# Varying a nanobody against the pyocin activator PrtN

How can one binder satisfy a surface where oily side chains, opposite charges and exposed backbone lie side by side? Burying a nonpolar group is usually favorable, but a polar group stripped of water needs a new partner. This is the problem posed by a site on the pyocin activator protein PrtN from Alteromonadales.

Target sequence: MNTAFALLARYGKSELELREICVDYFGITPETANQKAKAHALPVPTFKLRNSERSPTLVKVEDLAAYIDKQHQAAKEEWDLIQAAKY

Starting nanobody: EVQLVESGGGLVQPGGSLTLSCAASGFTVSSYFIAWYRQAPGKKRELVAGIDDSSKTYYDDSVKGRFTISRDNAKNSVYLQMNSLRAEDTAVYYCARTEESVRRGPKTVWGQGTLVTVSS

Predicted starting complex, target first:
């Protein structure tokens, strides 16, 4: 299933506010997420549409989807190796 | 008031074609992600196709190459062209818009649905 498609269906927009998604996908508070974004310490790119402190920090749906797919692929590879070693 | 009204469903033979329409009121379709879902008897409602505000289109694997989603901004409408229809495409088809609300969480606006029956 296309992860970006599912995220778009859930959120209704292609650019997600970091504060809306950070708990569910990164397990951190909006304040911590914002600090990590400034430090380039999140596993996805972030950006602002305006050069303003009040402008929300955004994540593109495609980048969040790619991160989710990468985490899943890594887990699946490990799971497959373990299953194949079961004799 | 935000509303979505589906039309164009009907009875069609396998291999046939139908065009579904989703007419929107109370908002501008080109500003939102609009998706088609379907629900067959005894099954969960499933995501079929979507179009985003950049006109990029998305399809479930089961319909890729057979279905095409499109948008007519002048008519404030979204369409689903369904070709090469199969019995497993029989379902009630819904168009939907999801909007995130900071106070109440995600809200999805649904149409009433239009029945597509693919049968000999």

All structures and effects on binding described here are computed predictions, and none was measured in a laboratory. Residues are numbered sequentially along each chain, without an antibody numbering scheme. Every change is in the binder, whose recognition loops are CDR1, CDR2 and CDR3, and each design is built on and compared with the best design so far.

## 1. K56I, T98Y and P106W

What happens when K56I in CDR2 joins T98Y and P106W in CDR3? The modelled interaction gets weaker. All three add nonpolar surface, but neither this design nor the start has a reliable pose, so contacts cannot explain the result.

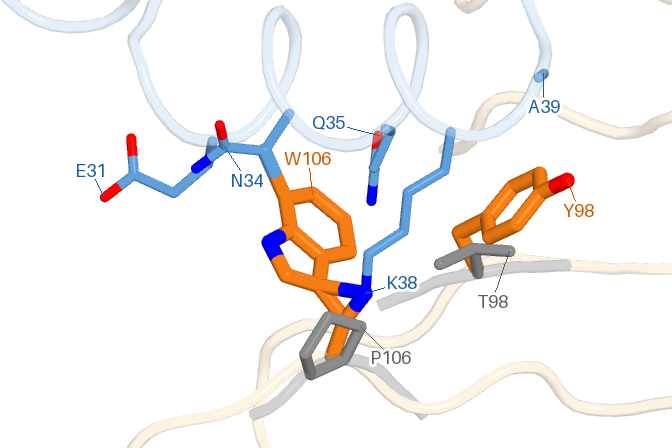
T98Y and P106W near target Glu31, Asn34, Gln35 and Lys38, with the old binder laid onto the new pose, old side chains in gray, new ones in orange and target residues in blue. These views use one predicted model apiece and draw its polar contacts as dashes; only those that persist from model to model count as bonds in the text.

## 2. G50E

How does G50E, which adds an acidic side chain to CDR2, fare? It is predicted to diminish binding. The pose is uncertain, though glutamate may need room that glycine does not.

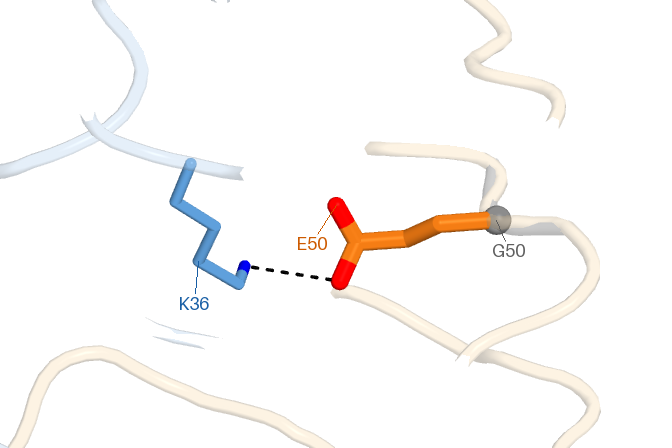
G50E beside target Lys36, with the old binder laid onto the new pose.

## 3. Y58F and P106Q

What follows from Y58F in CDR2 with P106Q in CDR3? Predicted binding weakens. The binder loses a hydroxyl and a backbone constraint, and neither loss can be singled out.

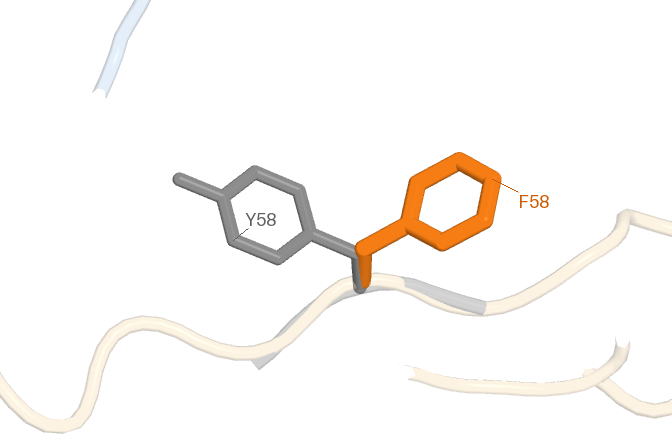
Y58F, with the old binder laid onto the new pose and no target residue near enough to draw.

## 4. S54N

Does S54N, trading a hydroxyl for an amide in CDR2, make a difference? The modelled interaction is essentially unchanged. The binder still has no settled position, and the start remains the best design so far.

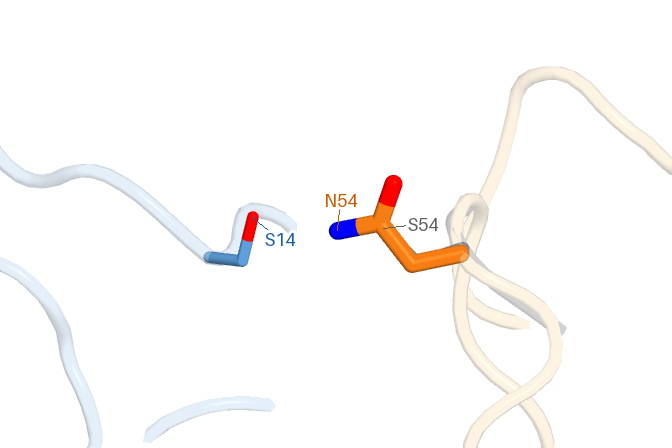
S54N beside target Ser14.

## 5. K56N

What does removing a positive charge from CDR2 with K56N do? It diminishes predicted binding. No dependable contacts are available to say why.

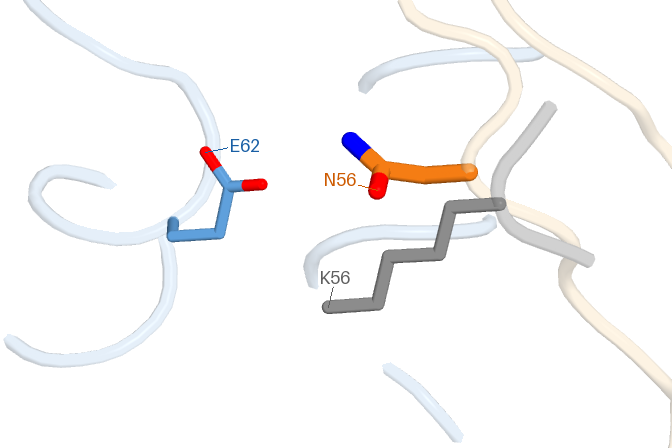
K56N beside target Glu62.

## 6. Y32I, F33H and K56N

What if K56N comes with Y32I and F33H in CDR1? The modelled interaction is again weaker than the start's. Two neighboring aromatic residues are replaced, but the uncertain pose leaves their share unknown.

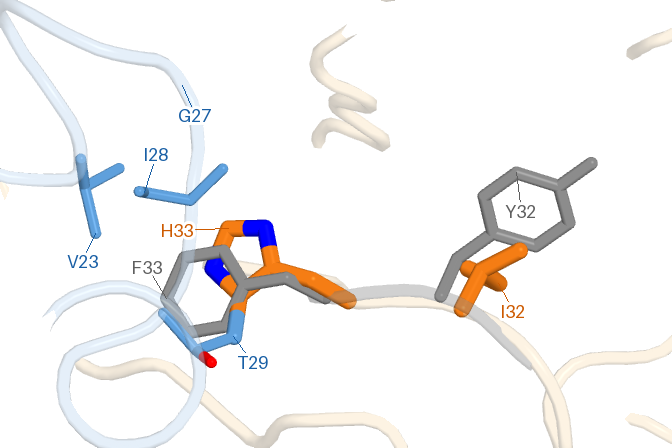
F33H and Y32I near target Val23, Gly27, Ile28 and Thr29, with the old binder laid onto the new pose.

## 7. Y58D

How does CDR2 respond to Y58D? The change is predicted to diminish binding. A short acid may be a poor substitute for a broad ring, though no trustworthy pose confirms this.

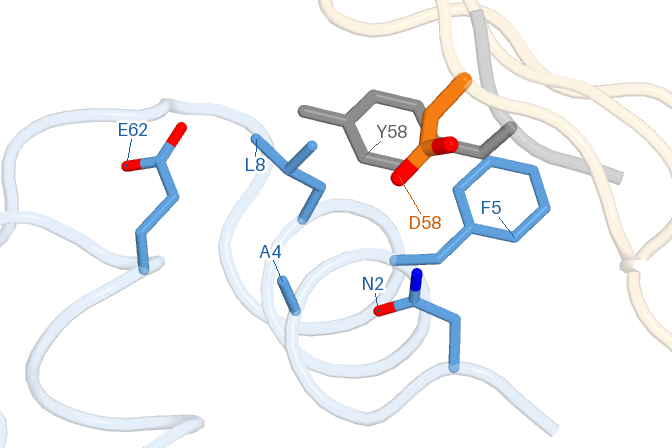
Y58D among target Asn2, Ala4, Phe5, Leu8 and Glu62.

## 8. D52A and S54N

What comes of pairing D52A with S54N in CDR2? The modelled interaction gets much stronger, and both changes are carried forward. A well-defined pose appears, with binder Ala52 against target Leu8 and binder Asn54 against target Ser14.

Since S54N alone made little difference, D52A probably drives the gain, by itself or in concert with it. A methyl group suits a leucine neighbor, whereas burying aspartate there would strand a charge away from water.

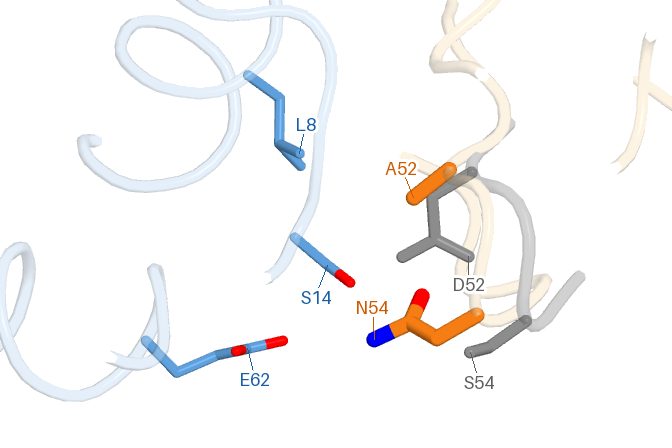
D52A and S54N with target Leu8, Ser14 and Glu62.

## 9. G50I

What is the effect of adding a branched side chain to CDR2 with G50I? Predicted binding falls sharply. Binder Gly50 only grazes target Phe5, and with isoleucine the pose becomes unreliable. The fit may leave no room for a bulky side chain.

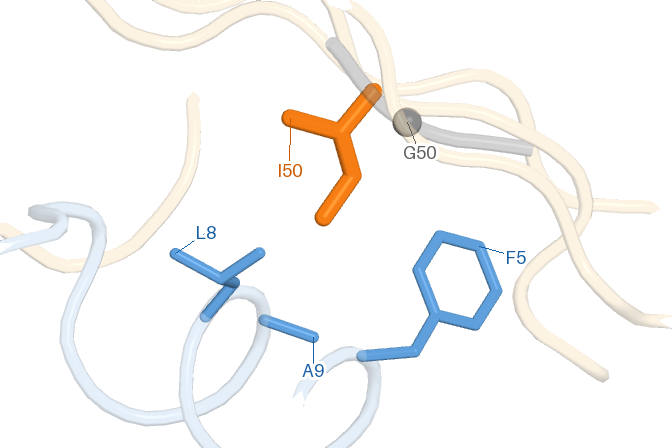
G50I near target Phe5, Leu8 and Ala9.

## 10. D53E, E100Y and V102R

How does D53E in CDR2 fare alongside E100Y and V102R in CDR3? Together they are predicted to boost binding, and all three are kept. Binder Glu53 preserves the aspartate's contacts with target Lys13 and Ser14.

Binder Tyr100 gives up the glutamate's salt bridge to target Arg10 but still lies against Arg10 and Tyr11, and adds contact with target Glu20 and a hydrogen bond to Asp24. Where binder Val102 meets only target Glu20, Arg102 also reaches Val23 and Pro30. It hydrogen-bonds to the backbone of target Arg19 and, through its own backbone, to Glu20.

Elsewhere, binder Thr98 gains a hydrogen bond to the backbone of target Ala9, while binder Ala52 and Tyr58 lose contact with target Leu8 and Ala4, respectively. The longer reach of CDR3 plausibly explains the gain, although no change is isolated.

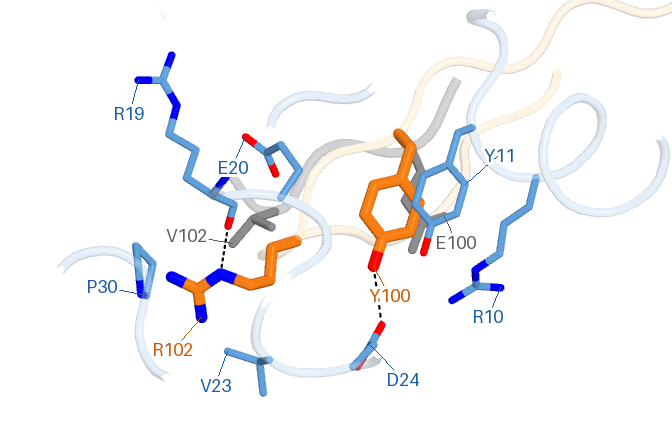
E100Y and V102R with target Arg10, Tyr11, Arg19, Glu20, Val23, Asp24 and Pro30.

## 11. F33T, E53Y and Y59L

What do F33T in CDR1 and E53Y and Y59L in CDR2 produce? The modelled interaction becomes far weaker, with no clear pose. Beforehand, binder Phe33 nestles against target Phe5, Leu8, Ala9 and Gly12, binder Glu53 hydrogen-bonds to target Ser14, and binder Tyr59 is marginal. Threonine probably cannot cover the ring's nonpolar patch, but the other changes may share the blame.

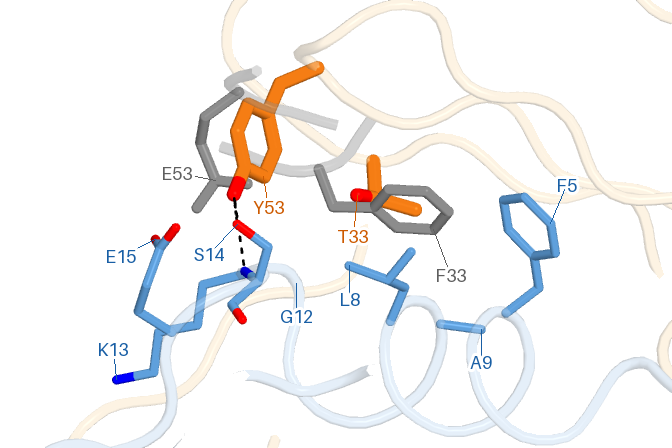
F33T and E53Y near target Phe5, Leu8, Gly12, Lys13 and Ser14.

## 12. Y32I, G50H and E99G

What about one change per loop, with Y32I, G50H and E99G? They are predicted to diminish binding greatly, and the pose turns uncertain. The original residues merely brush target Gly12, Phe5 and Tyr11, respectively, so lost contacts explain little. Crowding at binder position 50 would fit the G50I result.

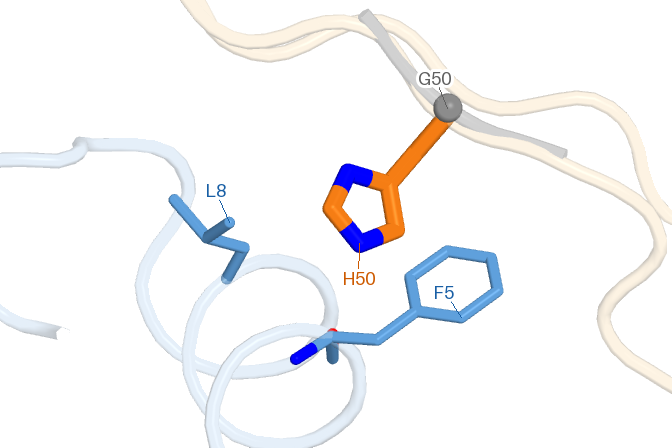
G50H near target Phe5 and Leu8, with the variant laid onto the earlier design's pose.

## 13. G50M, Y58M and R102N

How do G50M and Y58M in CDR2 combine with R102N in CDR3? Modelled binding is much weaker and lacks a dependable pose. The design removes binder Tyr58, which rests on target Phe5 and Leu8 and hydrogen-bonds to Glu62. It also shortens the binder's far-reaching Arg102 and enlarges Gly50, so any of the three could be responsible.

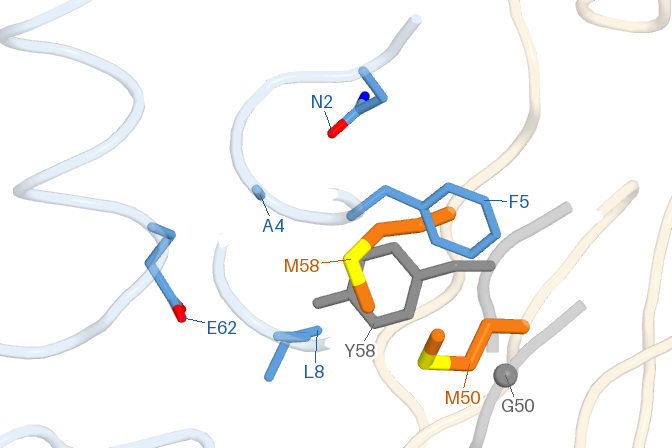
Y58M and G50M near target Ala4, Phe5, Leu8 and Glu62.

## 14. E53Y

What does E53Y in CDR2 do on its own? It sharply diminishes predicted binding. Tyrosine keeps the contact with target Lys13 and the hydrogen bond to the Ser14 backbone, and adds one to target Glu15. However, it loses the packing and side-chain hydrogen bond with Ser14.

Binder Phe33 also loses its backbone hydrogen bond with target Gly12, and binder Arg102 leaves target Pro30. The large ring seems to unsettle the interface well beyond its own position.

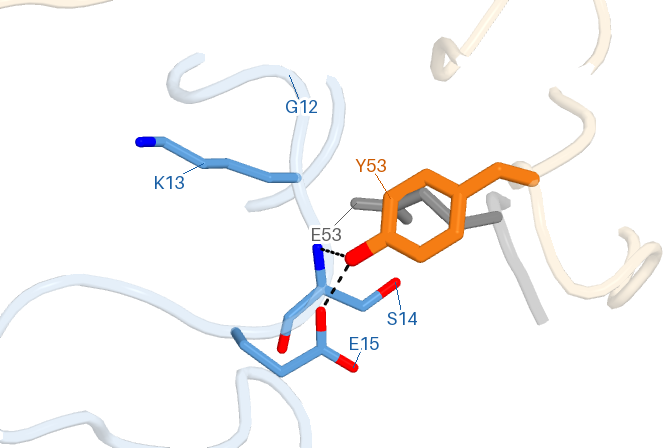
E53Y beside target Gly12, Lys13, Ser14 and Glu15.

## 15. Y58I

What happens when Y58I makes a CDR2 side chain purely aliphatic? The modelled interaction gets far weaker, and the binder can no longer be placed reliably. Hydrophobicity alone seems insufficient: isoleucine has neither a flat ring for target Phe5 and Leu8 nor a hydroxyl for target Glu62.

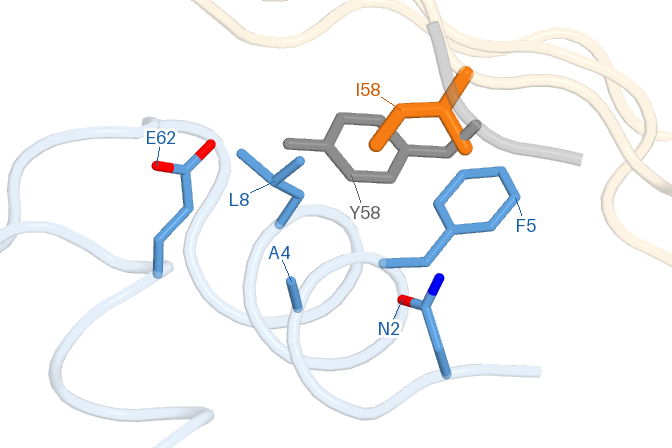
Y58I among target Asn2, Ala4, Phe5, Leu8 and Glu62.

## 16. E53N and Y100G

Where do two smaller residues lead, with E53N in CDR2 and Y100G in CDR3? The pair is predicted to diminish binding. Binder Asn53 hydrogen-bonds to target Ser14 and Glu15 but no longer packs against Lys13 and Ser14. Binder Gly100 trades the tyrosine's contacts for a backbone hydrogen bond with target Tyr11.

Binder Ala52, Asn54 and Tyr58 gain contacts, while binder Leu47 leaves target Ala9 and binder Arg102 loses its bond to target Arg19. The new contacts apparently cannot repay those lost.

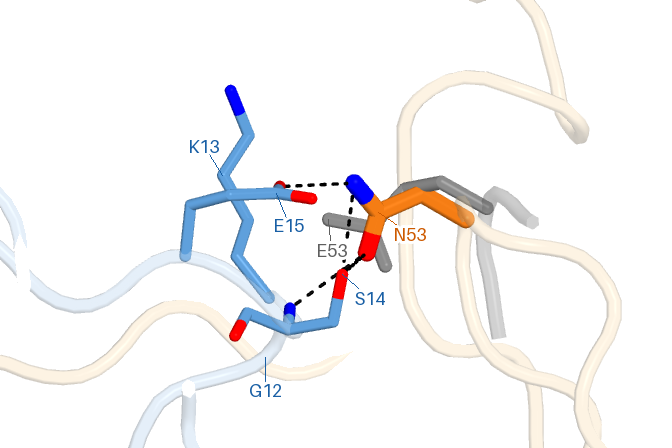
E53N beside target Gly12, Lys13, Ser14 and Glu15.

## 17. Y32N, Y58F and Y100V

What results from replacing a tyrosine in each loop through Y32N, Y58F and Y100V? Predicted binding drops steeply, leaving no convincing pose. Binder Phe58 lacks the hydroxyl that meets target Glu62, and binder Val100 is probably too short to span target Arg10, Tyr11 and Glu20. Binder Tyr32 makes only a glancing contact, but its loss may matter too.

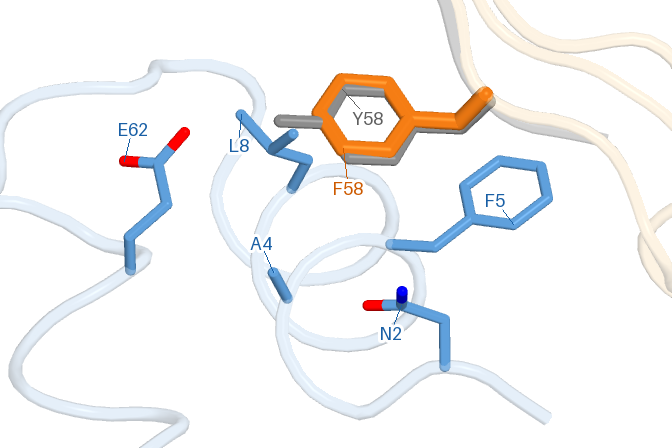
Y58F near target Ala4, Phe5, Leu8 and Glu62.

## 18. E53D

Does shortening a CDR2 acid by one carbon, with E53D, matter? The modelled interaction gets stronger, and the change is kept. Binder Asp53, the starting residue, holds target Lys13 and Ser14 as glutamate does.

The differences lie elsewhere: binder Tyr32, Ala52 and Tyr58 gain packing against target Lys13, Leu8 and Ala4, respectively, although binder Tyr100 loses its hydrogen bond to target Asp24. The shorter acid probably lets CDR1 and CDR2 sit closer. This also suggests that design 10 owes its gain to one or both CDR3 changes.

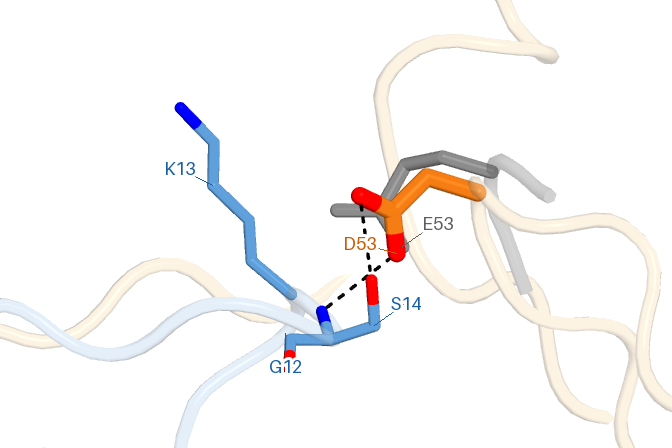
E53D beside target Gly12, Lys13 and Ser14.

## 19. F33Y, G50L and Y100L

How do F33Y in CDR1, G50L in CDR2 and Y100L in CDR3 fare together? They are predicted to diminish binding severely, and the pose is unresolved. The design adds a hydroxyl to a ring in nonpolar surroundings, puts bulk near target Phe5 and removes the ring lying on target Arg10 and Tyr11. Each is a plausible cause.

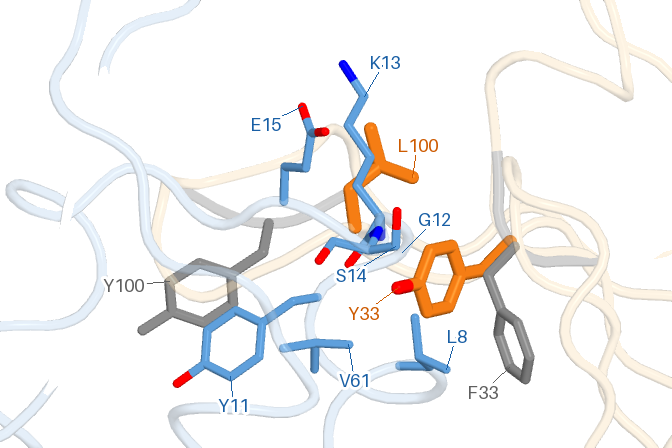
F33Y and Y100L near target Leu8, Tyr11, Gly12 and Lys13, with the variant laid onto the earlier design's pose.

## What this target wants from a binder

Design 18 is the best overall, with far stronger predicted binding than the start. It carries D52A, S54N, E100Y and V102R.

Final sequence: EVQLVESGGGLVQPGGSLTLSCAASGFTVSSYFIAWYRQAPGKKRELVAGIADNSKTYYDDSVKGRFTISRDNAKNSVYLQMNSLRAEDTAVYYCARTEYSRRRGPKTVWGQGTLVTVSS

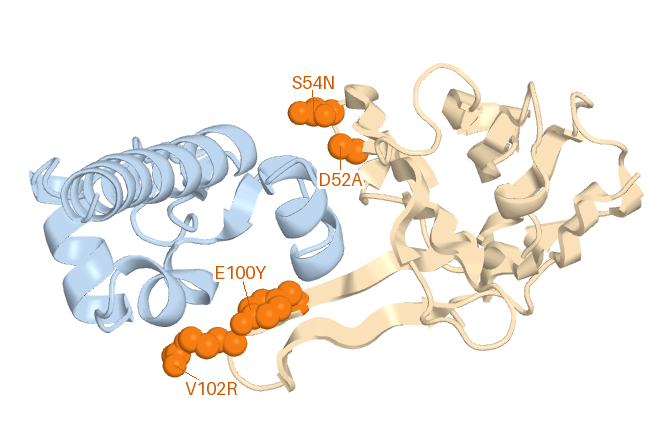
The whole final complex, with the target in pale blue, the binder in pale orange and side chains that differ from the start as orange spheres.

The predictions favor nonpolar cover for the target helix bearing Phe5, Leu8 and Ala9. The binder supplies it through the rings of Phe33 and Tyr58, framework Leu47 and a small, uncharged Ala52. Binder Phe33 and Thr98 also hydrogen-bond to the target backbone.

At the target's Lys13 and Ser14 loop, the favored partner is a short hydrogen-bonding acid, binder Asp53, with Tyr32 and Asn54 packed alongside. In CDR3, the predictions favor the pairing of aromatic Tyr100, over target Arg10 and Tyr11, with long, positive Arg102, reaching across target Glu20 to Val23 and Pro30.

They disfavor bulk at binder position 50, aspartate at 52, tyrosine at 53 and the replacement of Tyr58. Every design that alters Phe33 also has weaker predicted binding, though always with other changes present.